# Fitting a nanobody to a charged patch of ribosomal protein uS8

A surface rich in charged side chains poses a chemical problem: water already satisfies those groups, so a binder must replace the hydrogen bonds it displaces while finding nonpolar atoms to bury. Here that surface belonged to small ribosomal subunit protein uS8 from the Patescibacteria group, and the binder was a nanobody. Nothing was measured; all structures and effects on binding were computed.

Target sequence: MKNKKTKKKIGNINYPVGDFLTRLKNGSLAGKKTVEVQPSRLIAAVAKVLREENYLEEIREEEKQLVLRMSYRKKEPVITDIKLISKPGLRIYITRDEIEKRRSPSILIVSTPKGVMSSREAIKKGVGGEVIAEIL

Starting nanobody: QVQLVESGGGLVQPGGSLRLSCAASRSLDDFLSVGWYRQAPGKERESVASHTTFGNANYADSVKGRFTISRDNAKNTVYLQMNSLKPEDTAVYYCTTLDLDTLERSWGQGTQVTVSS

Structure prediction before any mutation:
Amino acid sequence: MKNKKTKKKIGNINYPVGDFLTRLKNGSLAGKKTVEVQPSRLIAAVAKVLREENYLEEIREEEKQLVLRMSYRKKEPVITDIKLISKPGLRIYITRDEIEKRRSPSILIVSTPKGVMSSREAIKKGVGGEVIAEIL
Amino acid sequence: QVQLVESGGGLVQPGGSLRLSCAASRSLDDFLSVGWYRQAPGKERESVASHTTFGNANYADSVKGRFTISRDNAKNTVYLQMNSLKPEDTAVYYCTTLDLDTLERSWGQGTQVTVSS
């Protein structure tokens, strides 16, 4: 009796923002100048936060793709690591007070009722939310 | 599925100004980009200006410094301020959007701009 194989496993298709961030981390480690990604509402929001925090130098739209130019300082990437915090099936939340008590210089990307923003902006706006990622 | 309604076209003398408006039936936050194309008689439709959800504005070289794209998110409206108009700017101007989720491009009906003495 043959085993049923219904579908090929697709990497991060059920978590496109996670795939985006992994590709960005890998691109940074490889010294790439740009990374291309298919946009979504969440990916665009996260990319905007990364640009506002100067992890990206520029974001362009070309042929329906986002083209992200990576920031470098003295020929080294500004992004040194990206840690995915929330995952499908395991959503991690943080309050404004918990953000404020952090001792790390890293930036969190937080999905809040007031939009996707950095941990610094979340403190200013007095909100907490779901932690998508930590950027070092 | 968005409806785009252009207005503000017309006849203007060389050196004059016009402001085009495009009212969208949905929030401008739904789009990766909004912008303007134009088509002169006998020519292909060409990009004039675009404005991304990230705040970037891009312009064709032929209009750079003379045209300015802007948006009013509260009114779901995109603008094209056209200054120092030349006869070569004569065309039908089309508002366009690129949907953030579907990646479908949508077009308005167009508005005629004629620059003539």

Numbering runs sequentially along each chain, without an antibody scheme. The target offered a helix bearing Arg41, Ala44, Lys48 and Arg51, a strand running from Glu57 to Glu62, and loops holding Pro39 and Lys64. Every replacement was made in the nanobody, starting from the parent sequence, meaning the best design so far.

## The helix and its neighbouring loops

After aspartate 30 to proline and leucine 103 to phenylalanine, the predicted interface was far less stable. Asp30 had formed a salt bridge with target Arg41, and Leu103 had rested against the target's Gln38, Pro39 and Lys64. Proline cannot supply that charge, but no reliable pose emerged to show which replacement mattered.

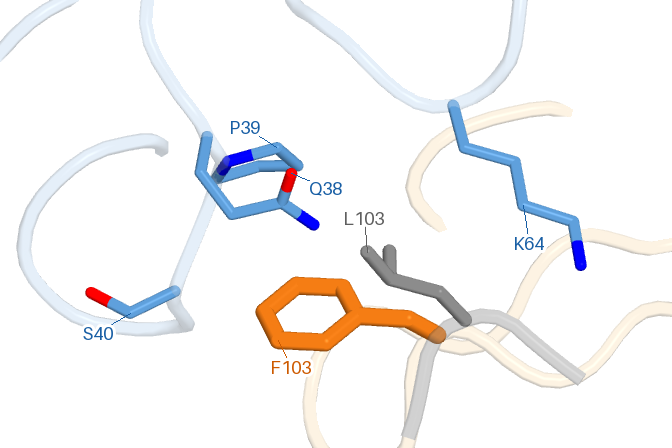
Leucine 103 to phenylalanine beside target Gln38, Pro39 and Lys64, with the old side chain gray, the new one orange and target residues blue. Only one of the repeated predictions is pictured each time, with dashes for its possible hydrogen bonds; the text follows the consensus of the predictions, so the two can differ.

Phenylalanine 54 to tyrosine with aspartate 101 to proline was predicted to be strongly affinity-reducing. Phe54 had lain between the target's helix and strand, and Asp101 had paired with target Arg41. The binding geometry became uncertain, perhaps because proline removed a charge and constrained CDR3.

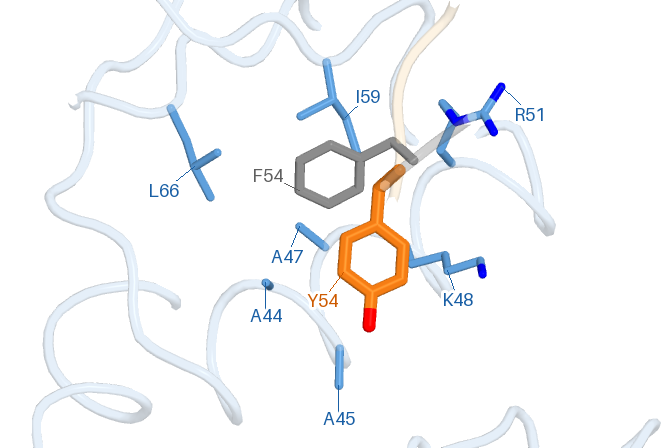
Phenylalanine 54 to tyrosine, laid onto the parent's pose, near target Ala44, Lys48 and Ile59.

With threonine 52 to valine and leucine 100 to phenylalanine, predicted affinity improved, and both were carried forward. Thr52 had lacked a steady contact, whereas Val52 lay against the target's Ile59, Arg60 and Glu61, whose carbon atoms plausibly suited a methyl in place of a hydroxyl. Phe100 covered target Ser40, Arg41 and Ala44 as leucine had. Binder Ser33 also gained a hydrogen bond to target Glu61, though neither replacement could be credited alone.

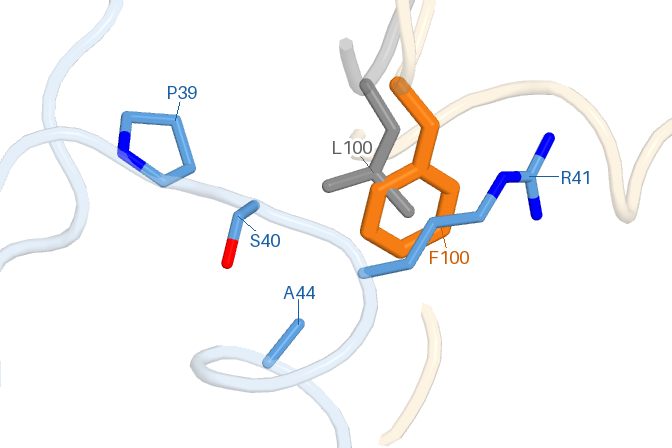
Leucine 100 to phenylalanine against target Ser40, Arg41 and Ala44.

## Along the strand and beside it

The modelled interface after glycine 55 to phenylalanine and leucine 98 to isoleucine was less stable. The ring reached the target's Ala47, Lys48 and Ile59, which glycine had at most grazed, but Ile98 lost leucine's contact with target Lys64. Hydrogen bonds from binder Ser33 and Asn56 also vanished, suggesting that the added packing disturbed a polar fit.

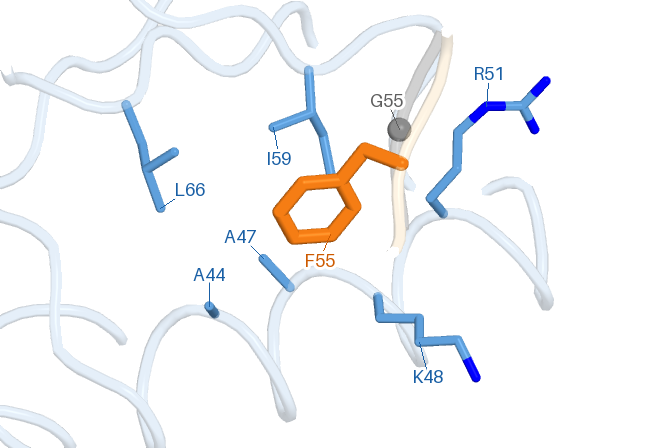
Glycine 55 to phenylalanine near target Ala47, Lys48 and Ile59.

Asparagine 56 to aspartate was computed to be affinity-enhancing and joined the parent sequence. Aspartate kept asparagine's contact with target Glu58 and its hydrogen bond to the backbone of target Ile59. It added a salt bridge with target Arg51 and a main-chain hydrogen bond with Ile59. The likely benefit was a complementary charge with almost no change of shape.

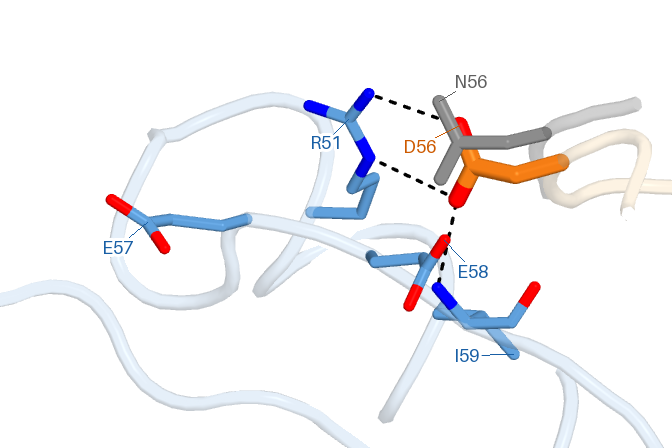
Asparagine 56 to aspartate among target Arg51, Glu58 and Ile59.

With phenylalanine 54 to tyrosine and leucine 103 to arginine, predicted affinity was roughly retained, and the parent stayed. Tyr54 touched target Ala44 as well as Lys48. Arg103 kept the backbone hydrogen bond to target Lys64 and reached the target's Gln38 and Pro39 backbone. The extra contacts brought no clear gain, but tyrosine's apparent tolerance cast suspicion on Pro101 in the earlier pairing.

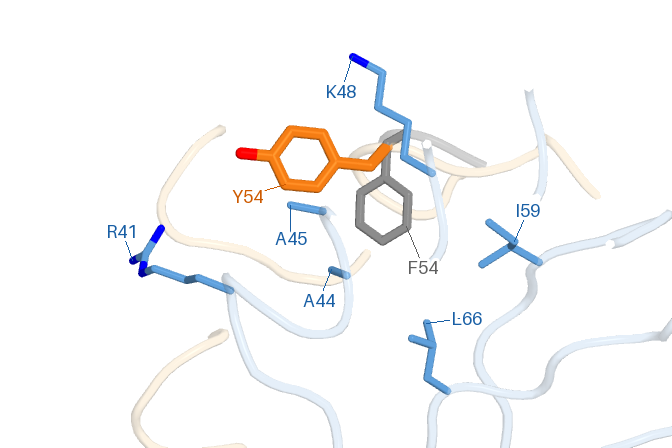
Phenylalanine 54 to tyrosine beside target Ala44 and Lys48.

After serine 33 to phenylalanine, the interface was expected to be much less stable. The ring still touched target Glu61 but could not donate serine's hydrogen bond, and binder Asn58 lost contact with target Arg60. A bulky hydrophobe was probably a poor neighbour for the carboxylate.

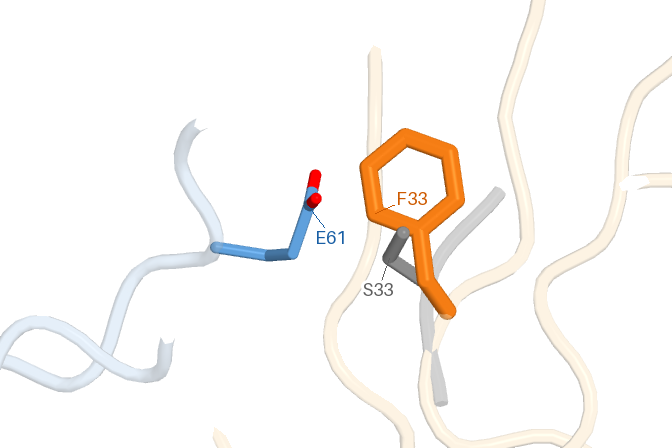
Serine 33 to phenylalanine next to target Glu61.

The prediction for aspartate 56 to glutamate with leucine 98 to phenylalanine was a large loss of affinity. Glu56 kept the salt bridge with target Arg51 but lost the hydrogen bonds to target Ile59, perhaps through its extra length. Phe98 kept leucine's partners, target Glu61 and Lys64, while binder Leu103 lost its backbone bond to that lysine.

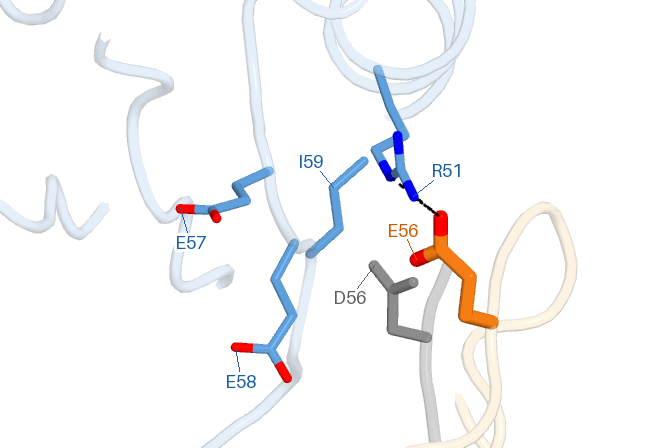
Aspartate 56 to glutamate near target Arg51, Glu58 and Ile59.

Serine 33 to isoleucine left predicted affinity far below the parent's. Like phenylalanine, isoleucine touched target Glu61 without hydrogen-bonding to it. Together, these single replacements suggested that the position needed smallness, polarity or both.

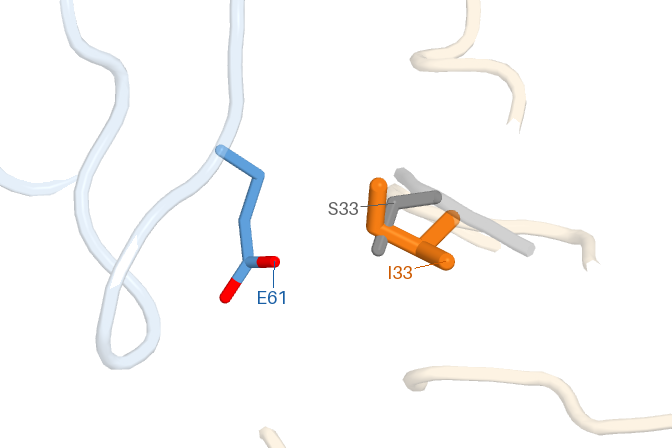
Serine 33 to isoleucine next to target Glu61.

## Around Pro39 and the helix face

The interface after leucine 32 to phenylalanine and threonine 102 to glycine was plausibly more stable in the model, and both were kept. Leu32 had touched target Pro39 and Leu66; the ring additionally reached Glu61, Lys64 and Gln65, apparently filling that hollow better. Neither residue at 102 made steady contact, though glycine may have loosened the loop. Binder Ser50 took over hydrogen bonding to target Glu61 from Ser33, and binder Asp101 lost its salt bridge with target Arg41.

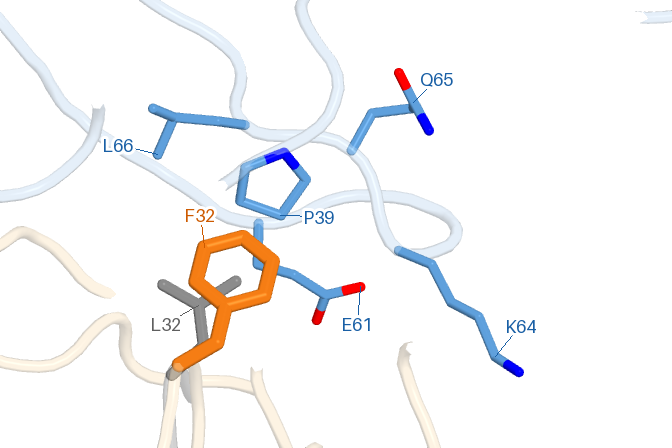
Leucine 32 to phenylalanine among target Pro39, Glu61, Lys64, Gln65 and Leu66.

Alanine 57 to tyrosine with phenylalanine 100 to glutamine was predicted to reduce affinity sharply. Ala57 had only brushed target Glu58 and Arg60, while Phe100 had covered the target from Pro39 to Arg41, plus Ala44. Crowding by tyrosine or loss of that nonpolar cover could have been responsible; no dependable pose was found.

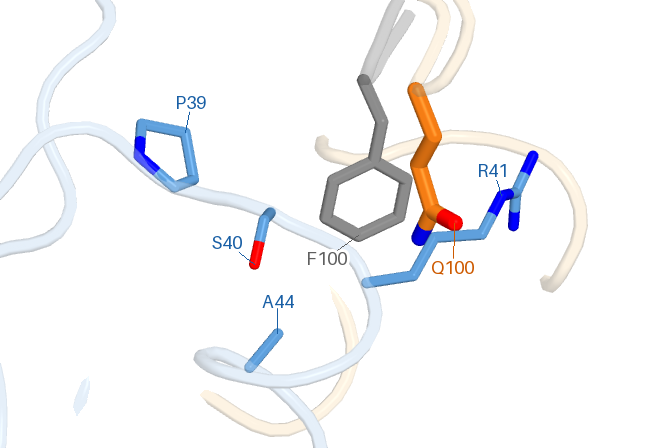
Phenylalanine 100 to glutamine, laid onto the parent's pose, by target Pro39, Ser40, Arg41 and Ala44.

Phenylalanine 54 to histidine with aspartate 99 to glutamate improved computed affinity and gave the next parent sequence. His54 leaned on target Lys48 as phenylalanine had, and neither acid at 99 held a steady contact. Binder Leu103 gained contact with target Gln38, but the contacts did little to explain the result.

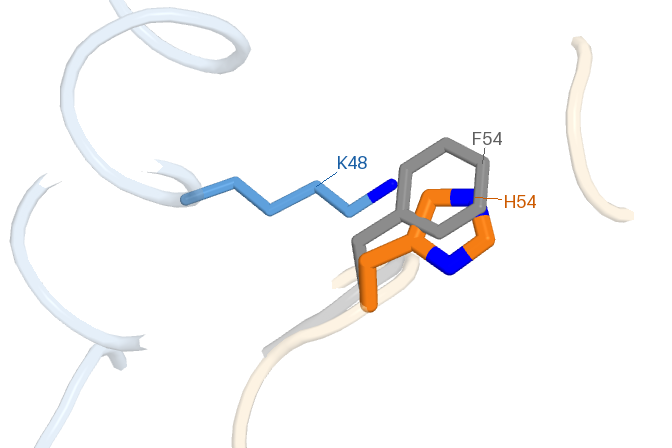
Phenylalanine 54 to histidine against target Lys48.

## The CDR2 and CDR3 contacts

After leucine 103 to phenylalanine, this time alone, the predicted interface was far less stable. The backbone hydrogen bond to target Lys64 survived, but packing against the target's Gln38, Pro39 and Lys64 disappeared, and binder Val52 and Asp56 no longer packed against target Ile59. A rigid ring seemed to fit poorly where leucine and flexible arginine had been accommodated.

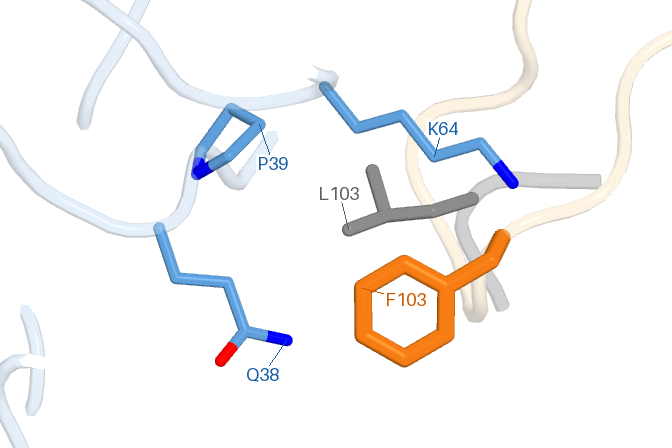
Leucine 103 to phenylalanine near target Gln38, Pro39 and Lys64.

Aspartate 56 to glutamate with asparagine 58 to aspartate was modelled as strongly affinity-reducing. Glu56 again kept target Arg51 but gave up the hydrogen bonds to Ile59. Asp58 slipped almost clear of target Arg60 and lost asparagine's bond to the Glu61 backbone, plausibly because a carboxylate lacks the amide donor. Binder Ser50 also let go of target Glu61.

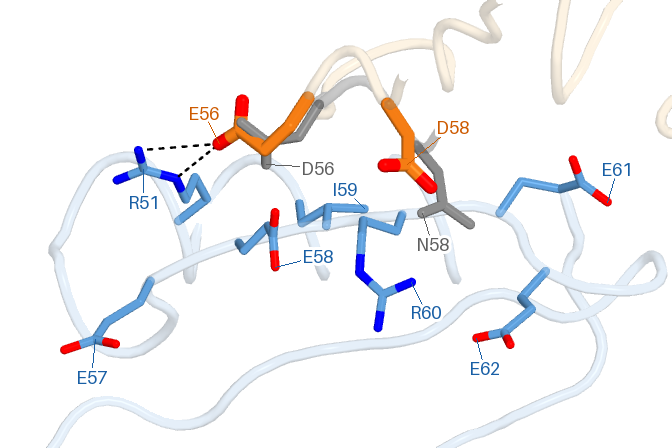
Aspartate 56 to glutamate and asparagine 58 to aspartate along target Glu57 to Glu62, with Arg51 nearby.

With leucine 98 to proline and phenylalanine 100 to methionine, expected affinity fell steeply. The original residues had covered the target's Glu61 and Lys64 and the start of its helix, respectively. The design had no trustworthy pose, so backbone distortion by proline and loss of the ring remained only possible causes.

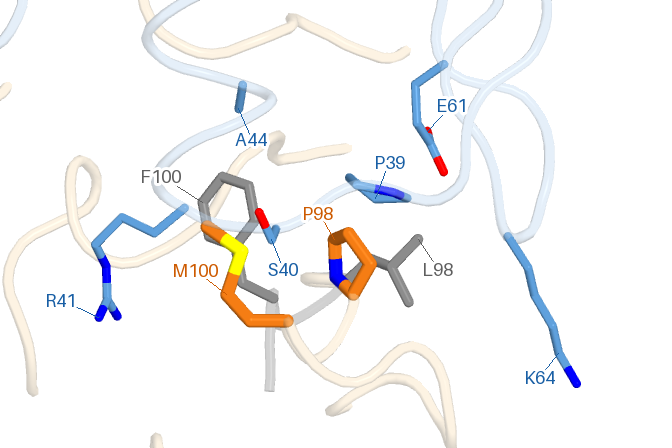
Leucine 98 to proline and phenylalanine 100 to methionine near target Pro39, Arg41, Glu61 and Lys64.

The computed interface after leucine 98 to phenylalanine and phenylalanine 100 to aspartate was much less stable, again without a settled pose. Aspartate might have paired with target Arg41, but it could not reproduce the ring's cover over Pro39 and Ala44. Added bulk at 98 may also have contributed.

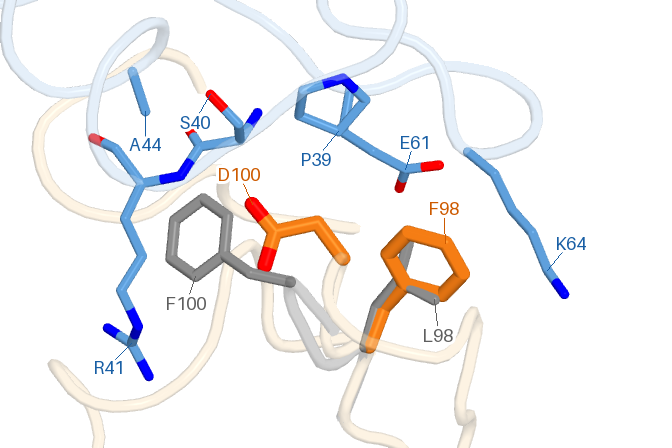
Leucine 98 to phenylalanine and phenylalanine 100 to aspartate, laid onto the parent's pose, near target Arg41, Ala44, Glu61 and Lys64.

## What this site asked of a binder

The best design carried Phe32, Val52, His54, Asp56, Glu99, Phe100 and Gly102. Its interface was confidently modelled, and its predicted binding was far better than at the start.

Final nanobody: QVQLVESGGGLVQPGGSLRLSCAASRSLDDFFSVGWYRQAPGKERESVASHVTHGDANYADSVKGRFTISRDNAKNTVYLQMNSLKPEDTAVYYCTTLEFDGLERSWGQGTQVTVSS

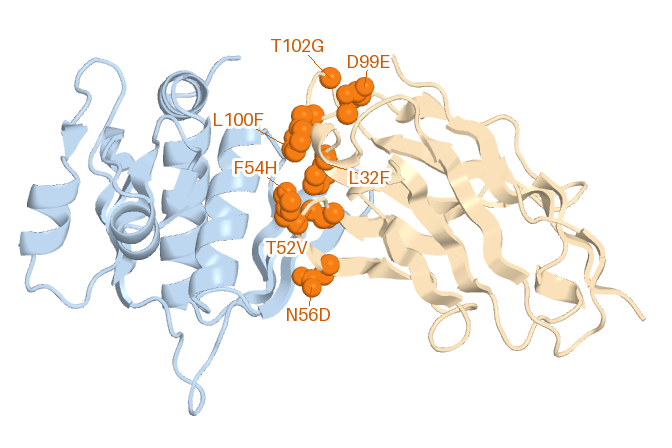
The final complex, with the target pale blue, the binder pale orange and side chains that differ from the start as orange spheres.

The predictions favored nonpolar cover from binder Phe32 by target Pro39 and Leu66, Phe100 over the start of the helix, Val52 on the strand, and leucines 98 and 103 beside target Lys64. They also favored short polar side chains, above all binder Asp56, which joined target Arg51 to the Ile59 backbone. Binder Ser33, Ser50, Asn58 and Arg105 surrounded target Glu61, while binder His54 rested on target Lys48.

The predictions most clearly disfavored large hydrophobes at binder position 33 and phenylalanine at 103. With less certainty, since these came in pairs, they argued against glutamate at 56, aspartate at 58, phenylalanine at 55, polar residues at 100, replacing Leu98, and prolines in the contacting loops.